Researcher: How does an antibody grip a surface where lysines and arginines lie among exposed aromatic rings, with acidic residues close by? That is the problem on this bacterial RelE/ParE family toxin, from a type II toxin-antitoxin system.

The target: MYQLHIHKDAEKAFKKAPKRIREKAFICLKHFRDNGVKDCPYSIDTLKGKFKKFKYLEAKIGKDYRIVFRINEQDIYIRYAGTHNALGTG

The starting antibody Fv: VH: QVQLVQSGAEVAKPGTSVKLSCKASGYTFTSFAIQWVKQRPGQGLEWIGTIRPRSGNTGYAQKFQGKATLTADKSSKTVYMHLSSLASEDSAVYYCARIDPYWPGLLDYWGQGTSVTVSS VL: DIVMTQSHLSMSTSLGDPVSITCKASQDVLDEVAWYQQKPGQSPRRLIYSGDSRDIGVPDRFTGSGAGTDFTFTISSVQAEDLAVYYCQQYPDFTITFGGGTKLEIK

Predicted starting complex, target first:
Amino acid sequence: MYQLHIHKDAEKAFKKAPKRIREKAFICLKHFRDNGVKDCPYSIDTLKGKFKKFKYLEAKIGKDYRIVFRINEQDIYIRYAGTHNALGTG
Amino acid sequence: QVQLVQSGAEVAKPGTSVKLSCKASGYTFTSFAIQWVKQRPGQGLEWIGTIRPRSGNTGYAQKFQGKATLTADKSSKTVYMHLSSLASEDSAVYYCARIDPYWPGLLDYWGQGTSVTVSS
Amino acid sequence: DIVMTQSHLSMSTSLGDPVSITCKASQDVLDEVAWYQQKPGQSPRRLIYSGDSRDIGVPDRFTGSGAGTDFTFTISSVQAEDLAVYYCQQYPDFTITFGGGTKLEIK
Repeated sequence: MYQLHIHKDAEKAFKKAPKRIREKAFICLKHFRDNGVKDCPYSIDTLKGKFKKFKYLEAKIGKDYRIVFRINEQDIYIRYAGTHNALGTG
Repeated sequence: QVQLVQSGAEVAKPGTSVKLSCKASGYTFTSFAIQWVKQRPGQGLEWIGTIRPRSGNTGYAQKFQGKATLTADKSSKTVYMHLSSLASEDSAVYYCARIDPYWPGLLDYWGQGTSVTVSS
Repeated sequence: DIVMTQSHLSMSTSLGDPVSITCKASQDVLDEVAWYQQKPGQSPRRLIYSGDSRDIGVPDRFTGSGAGTDFTFTISSVQAEDLAVYYCQQYPDFTITFGGGTKLEIK
């Protein structure tokens, strides 16, 4: 089991997201809590540039929606969420 | 109320060791890492390392590898820092602080500090 | 390690005046900088996080700004209880580091 830490910025983004996206985000976050990133139903990629040096990862939970996070042992820190253009994650 | 209560001042001879404690209350002890910070007289803050009480896993700043050892006792909700091979540069106030629930690396609650004086 | 540099070791100001304390990171730290206040004989207290966000209970006269490498902490109208040393801290790196501190003195 992992402990999730959801940053206020990510919470705000989830509340603004369309219902379909919120449902996918819930599935992703529940998977993280129960299993970490192993066998996640969504693609997990490393980020580039300044995000990469701080070991940020992204989960692609829709064609254009991303969850940006990082892992420290049994803790998963959800830092950003939003459209790919809004986050600048490319 | 979250509270971190640290052990009392220590006076030690060079070459010996000391073990400091930090007792947590007011929150779920195993859910938050405890960080340790050193402050020499008239100087700034220096991060020593972190411990995760749930797993016992630790991480240290390179400068403190071999100098500091962090352990945790879940039953007493207490974190310990062992400082070895004491020298004059180890004379400082040592703080424990709890990791912020939302931002890894941020420190939300601090202990009162423990003064360590190394004298010949 | 990411070096956080506070160029002024001390600053002197008068009651009611504004003061600004700067902090420079040796590399881009996003907006992930905090400011701590340490009054004489006390433990540090976090005032600002994420560069510009105040913690609960922190008076409005305390503000932060900046992103990337250049950060500023401002007290809009200095009061007697603001006598303290102020530290910046970066936290996107796992090895967190603090600035050297800036002591605020009241004339």

Modeller: The structures and binding effects here are all computed predictions, not measurements. Numbering runs sequentially along each chain. Antibody residues are marked heavy or light, and the rest belong to the target.

Researcher: Light Asp93, in CDR-L3, rests against target Phe54. What does aspartate 93 to histidine do?

Modeller: It comes out behind in the prediction. The antibody cannot be placed reliably, so there are no new contacts to explain why.

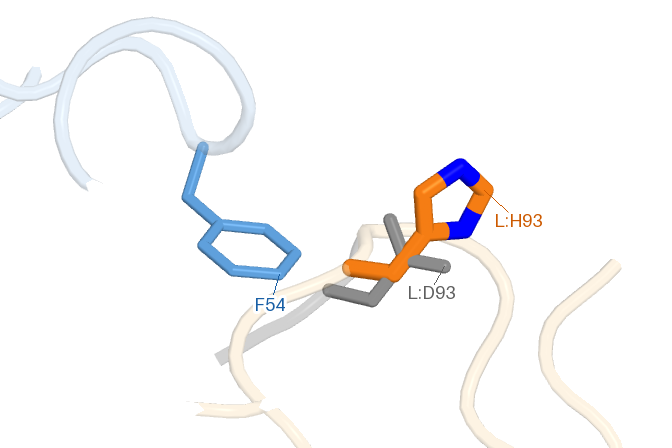
Light aspartate 93 to histidine beside Phe54, with the old side chain gray, the new one orange and target residues blue. In every panel, a dashed line is a polar contact in that particular model; the text goes by what most predictions agree on, which may be fewer bonds.

Researcher: Its neighbour, light Pro92, also touches Phe54, and its backbone hydrogen-bonds to Arg70. And proline 92 to alanine?

Modeller: The predicted effect is negative, with no dependable binding geometry. Proline's rigid ring may help hold the loop in shape.

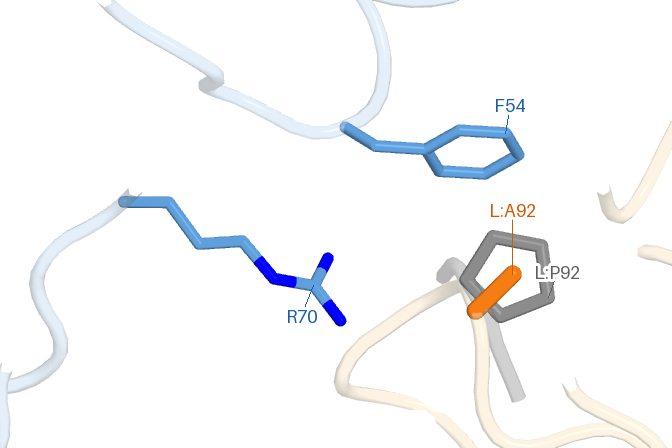
Light proline 92 to alanine, with target Phe54 and Arg70.

Researcher: In CDR-L1, light Leu30 lies against Lys50 and Phe54. What about leucine 30 to tryptophan?

Modeller: The modelled interaction gets weaker and the placement becomes uncertain. The indole may be too bulky for this helical patch.

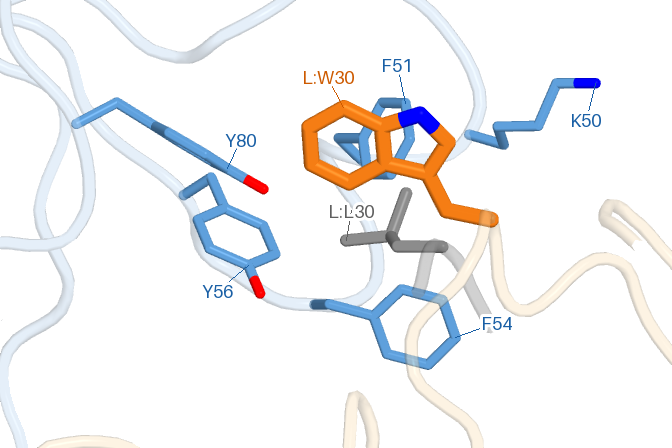
Light leucine 30 to tryptophan among target Lys50, Phe51, Phe54 and Tyr56.

Researcher: Light Asp28 forms a salt bridge with Lys50. How does aspartate 28 to asparagine fare?

Modeller: This mutant falls behind in the prediction, leaving the starting design as the incumbent. Its arrangement is unresolved, but a neutral amide cannot keep the salt bridge, a plausible cost.

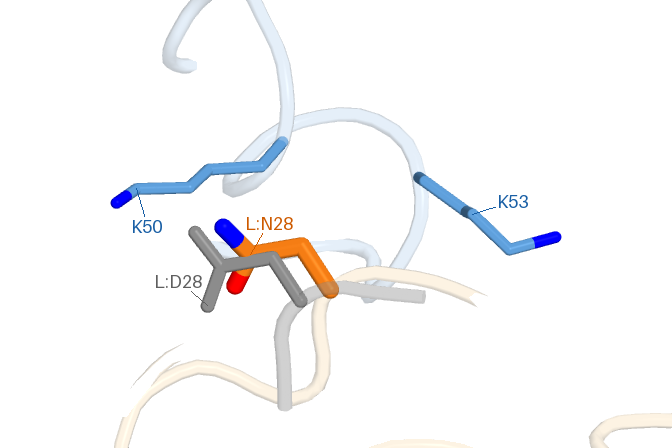
Light aspartate 28 to asparagine, with target Lys50 and Lys53.

Researcher: Heavy Pro104, in CDR-H3, leans on Tyr77. What comes of proline 104 to glutamate?

Modeller: It comes out ahead in the prediction and becomes the incumbent. The glutamate touches and hydrogen-bonds to both Asn72 and Tyr77, suggesting that these strand residues welcome an acceptor. CDR-H2 also gains polar contacts with Asn72, Glu73 and Asp75, while heavy Trp103 lets go of His7.

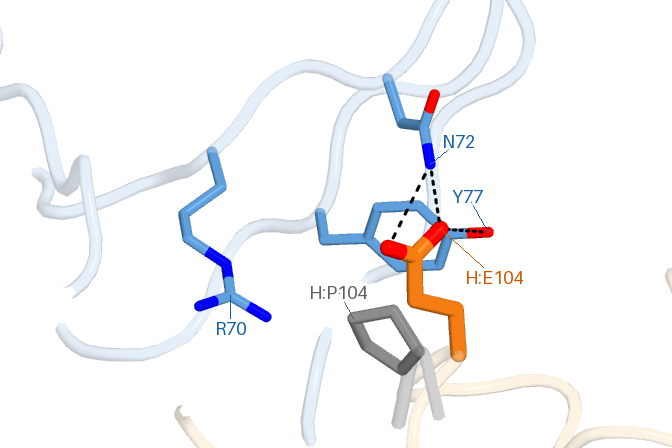
Heavy proline 104 to glutamate, with target Arg70, Asn72 and Tyr77.

Researcher: Light Tyr49, a framework residue, now sits against His7. What happens with tyrosine 49 to glutamate?

Modeller: The modelled interaction gets stronger, so the mutation stays. Glutamate hydrogen-bonds to His7 and forms a salt bridge with Lys8. Pairing with that charge probably offers more than the ring does.

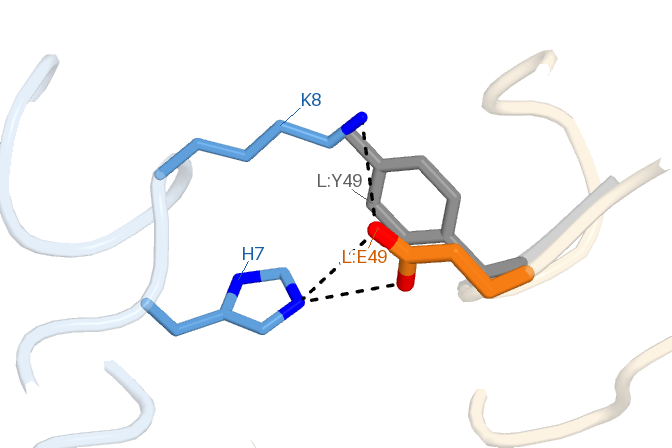
Light tyrosine 49 to glutamate, with target His7 and Lys8.

Researcher: In this incumbent, light Leu30 contacts Lys50, Phe51, Phe54 and Tyr56. What about leucine 30 to valine?

Modeller: The predicted effect is negative. The antibody sits differently, and valine makes no lasting contact with the target. It may be too short to reach the aromatic cluster.

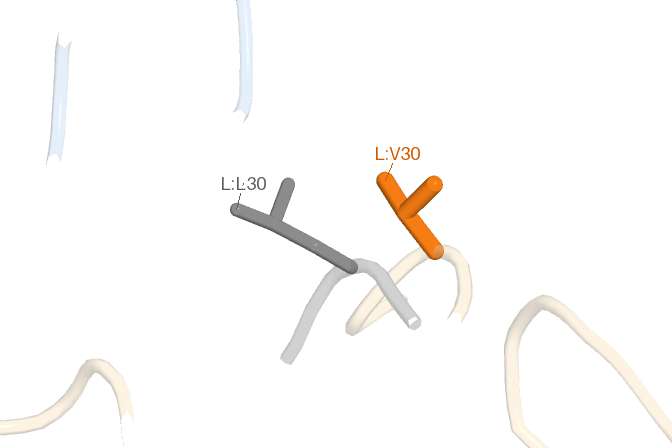
Light leucine 30 to valine, with the earlier antibody superimposed on the mutant.

Researcher: Take a combination: heavy tyrosine 102 to leucine, light glutamate 32 to glutamine, light proline 92 to leucine and light phenylalanine 94 to tyrosine. Beforehand, the tyrosine touches Ile6 and His7, and the glutamate pairs with Arg79 and hydrogen-bonds to Tyr56 and Tyr80. The proline meets Phe54 and Arg70, and the phenylalanine meets Lys55.

Modeller: That mutant comes out far behind in the prediction. Heavy Leu102 only grazes His7 and Tyr77, and light Gln32 keeps the hydrogen bonds but loses the salt bridge. Light Leu92 adds contact with Phe51 and Tyr56, and light Tyr94 with Arg70, but light Leu30 loses Lys50 and Phe54. The lost charge pair or crowding at the aromatic cluster could be responsible, though no mutation can be singled out.

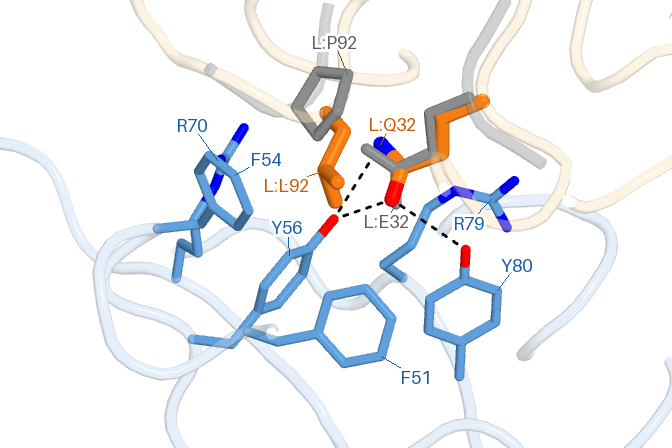
Light glutamate 32 to glutamine and proline 92 to leucine, with target Phe51, Phe54, Tyr56, Arg70, Arg79 and Tyr80.

Researcher: Light Arg54, in CDR-L2, just brushes Lys8. And arginine 54 to proline?

Modeller: The prediction is essentially unchanged, and the incumbent stays. Proline is similarly marginal to Lys8, so this position probably contributes little.

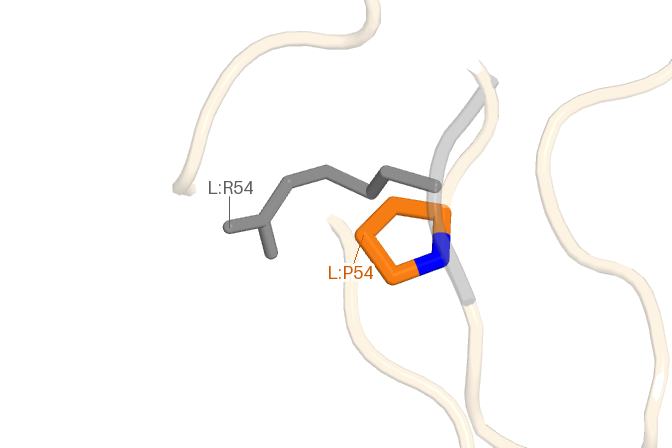
Light arginine 54 to proline, with no target residue near enough to show.

Researcher: Heavy Ser55, in CDR-H2, hydrogen-bonds to Glu73. What does serine 55 to leucine do?

Modeller: The modelled interaction gets much weaker. Leucine merely skims Gln74, heavy Arg52 stops resting on Glu73, and light Ser53 loses its bond to Lys8. A small hydroxyl likely suits this acidic loop better than a bulky hydrocarbon.

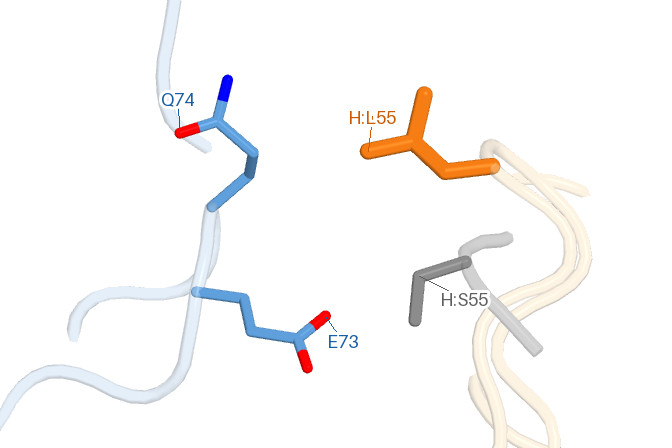
Heavy serine 55 to leucine, with target Glu73 and Gln74.

Researcher: Consider heavy arginine 52 to asparagine together with light aspartate 28 to serine, light serine 50 to tyrosine and light serine 53 to aspartate. The arginine lies against Asn72 and Glu73, and the aspartate pairs with Lys50. Light Ser50 hydrogen-bonds to His7 and Arg79, and light Ser53 to Lys8.

Modeller: The predicted effect is strongly negative, and no trustworthy complex emerges. Removing complementary charges while enlarging a small polar contact may be too disruptive, but the individual effects cannot be separated.

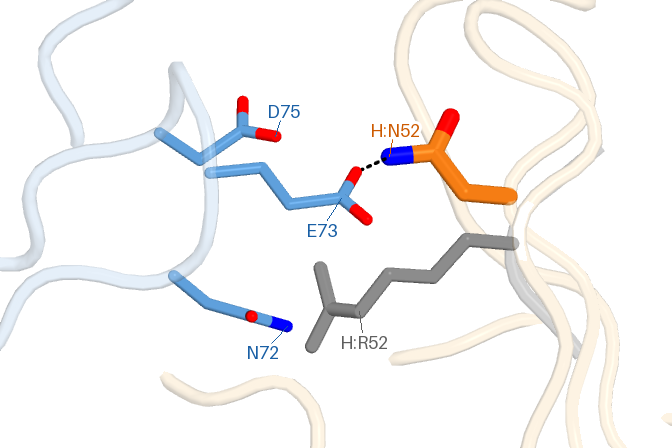
Heavy arginine 52 to asparagine, with target Asn72, Glu73 and Asp75.

Researcher: Heavy Trp103 now lies against Arg70 and Tyr77. How about tryptophan 103 to threonine?

Modeller: The predicted effect is positive, making this the incumbent. Threonine hardly reaches His7 and Tyr77, and light Ser53 loses its bond to Lys8, so the contacts do not explain the gain. Perhaps a smaller residue lets CDR-H3 settle more easily.

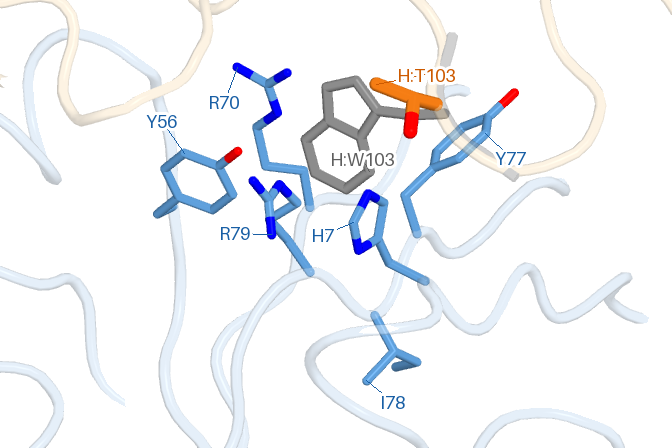
Heavy tryptophan 103 to threonine, with target residues including His7, Arg70 and Tyr77.

Researcher: Light Pro92 still meets Phe54 and Arg70. What does proline 92 to alanine do in this background?

Modeller: It comes out behind in the prediction. Alanine keeps both contacts, and Arg70 even gains a salt bridge with light Glu32 and a bond to the backbone of light Tyr91. The contacts leave the setback unexplained, though lost rigidity remains a possibility.

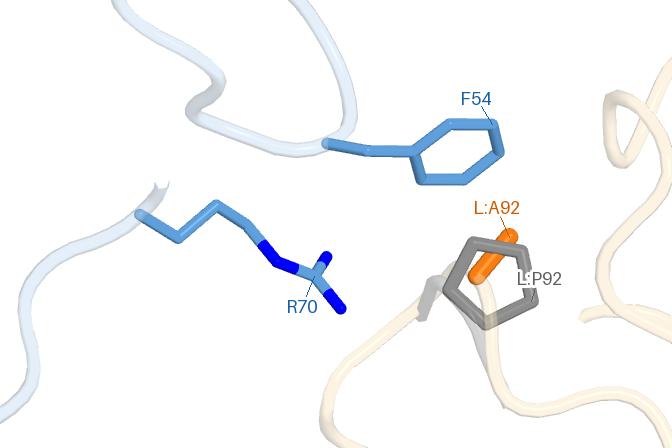
Light proline 92 to alanine beside target Phe54 and Arg70.

Researcher: Suppose light proline 92 to alanine comes with light leucine 30 to isoleucine, heavy isoleucine 99 to glutamate and heavy proline 101 to leucine. The light proline has those same contacts, and the leucine covers Lys50 and the aromatic cluster. Heavy Ile99 grazes Tyr77, and heavy Pro101 makes a backbone hydrogen bond to His5.

Modeller: The modelled interaction gets stronger, and all four mutations enter the incumbent. Heavy Leu101 keeps the backbone bond and adds packing against His5, while heavy Glu99 stays peripheral. Light Ile30 retains Lys50, Phe51 and Tyr56 but not Phe54, and light Ala92 keeps its contacts.

Elsewhere, heavy Glu104 gains a salt bridge with Arg70 and loses its packing against Asn72. Light Gln27 bonds to Lys53, and light Ser53 regains Lys8. Since the alanine alone is unfavorable in the prediction, its companions probably supply the benefit, in unknown shares.

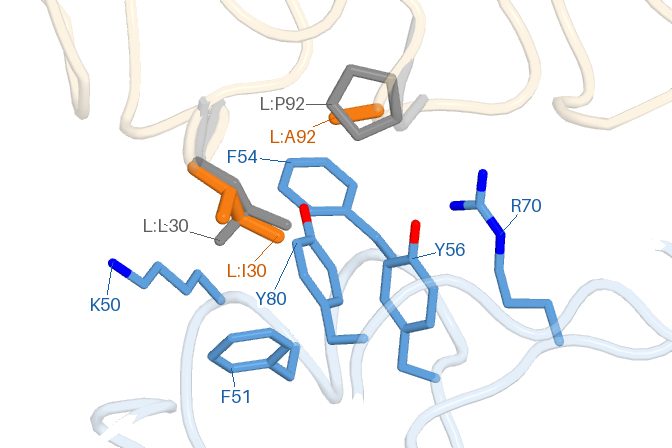
Light leucine 30 to isoleucine and proline 92 to alanine, with target Lys50, Phe51, Phe54, Tyr56 and Arg70.

Researcher: Heavy Tyr102 now rests on His5. What about tyrosine 102 to phenylalanine?

Modeller: The two are about level in the prediction, so tyrosine stays. Phenylalanine also rests on His5, suggesting that the hydroxyl is dispensable.

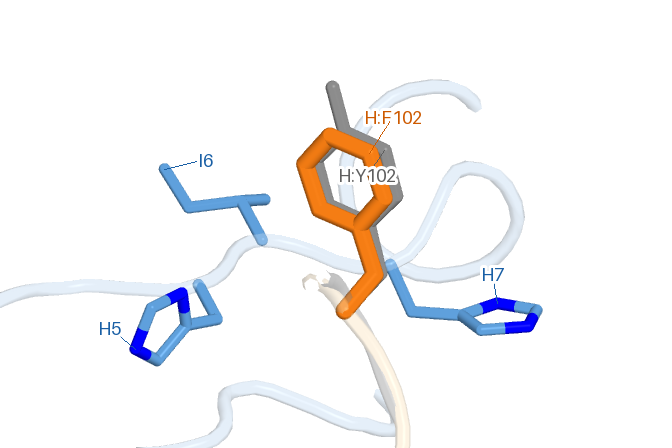
Heavy tyrosine 102 to phenylalanine, with target His5, Ile6 and His7.

Researcher: Which design is best overall?

Modeller: The incumbent carrying heavy Glu99, Leu101, Thr103 and Glu104 with light Ile30, Glu49 and Ala92. It comes out far ahead of the start in the prediction, with a confidently modelled interface.

Its sequences: VH: QVQLVQSGAEVAKPGTSVKLSCKASGYTFTSFAIQWVKQRPGQGLEWIGTIRPRSGNTGYAQKFQGKATLTADKSSKTVYMHLSSLASEDSAVYYCAREDLYTEGLLDYWGQGTSVTVSS VL: DIVMTQSHLSMSTSLGDPVSITCKASQDVIDEVAWYQQKPGQSPRRLIESGDSRDIGVPDRFTGSGAGTDFTFTISSVQAEDLAVYYCQQYADFTITFGGGTKLEIK

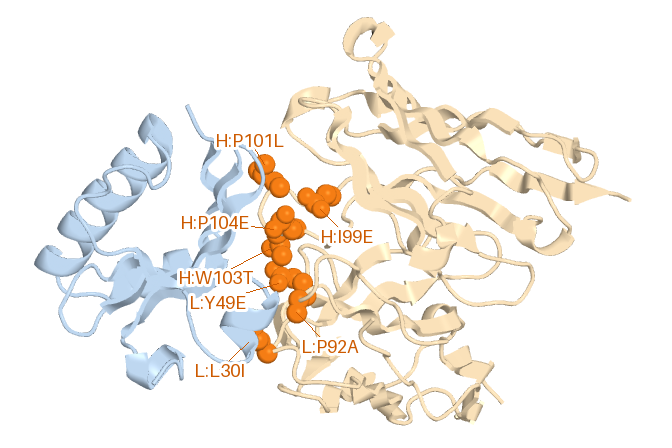
The final complex, with the target pale blue, the antibody pale orange and side chains that differ from the start as orange spheres.

Researcher: So what does this target want from a binder?

Modeller: The predictions favor carboxylates facing its basic residues: heavy 104 at Arg70, light 49 at Lys8, light 28 at Lys50, and light 31 and 32 at Arg79. Around acidic Glu73 and Asp75, they favor keeping heavy Arg52, Arg54 and Ser55. Small hydroxyls at light 50 and 53 supply hydrogen bonds to His7, Arg79 and Lys8.

For packing, they favor leucine or isoleucine at light 30 against the aromatic cluster, with light 92 and 93 beside Phe54. In CDR-H3, threonine is preferred to tryptophan at heavy 103, and either tyrosine or phenylalanine serves at heavy 102. Heavy Leu101 covers His5, though it is supported only in combination.

They argue against tryptophan or valine at light 30, histidine at light 93, alanine alone at light 92, neutralizing light 28, and a bulky hydrophobic side chain at heavy 55.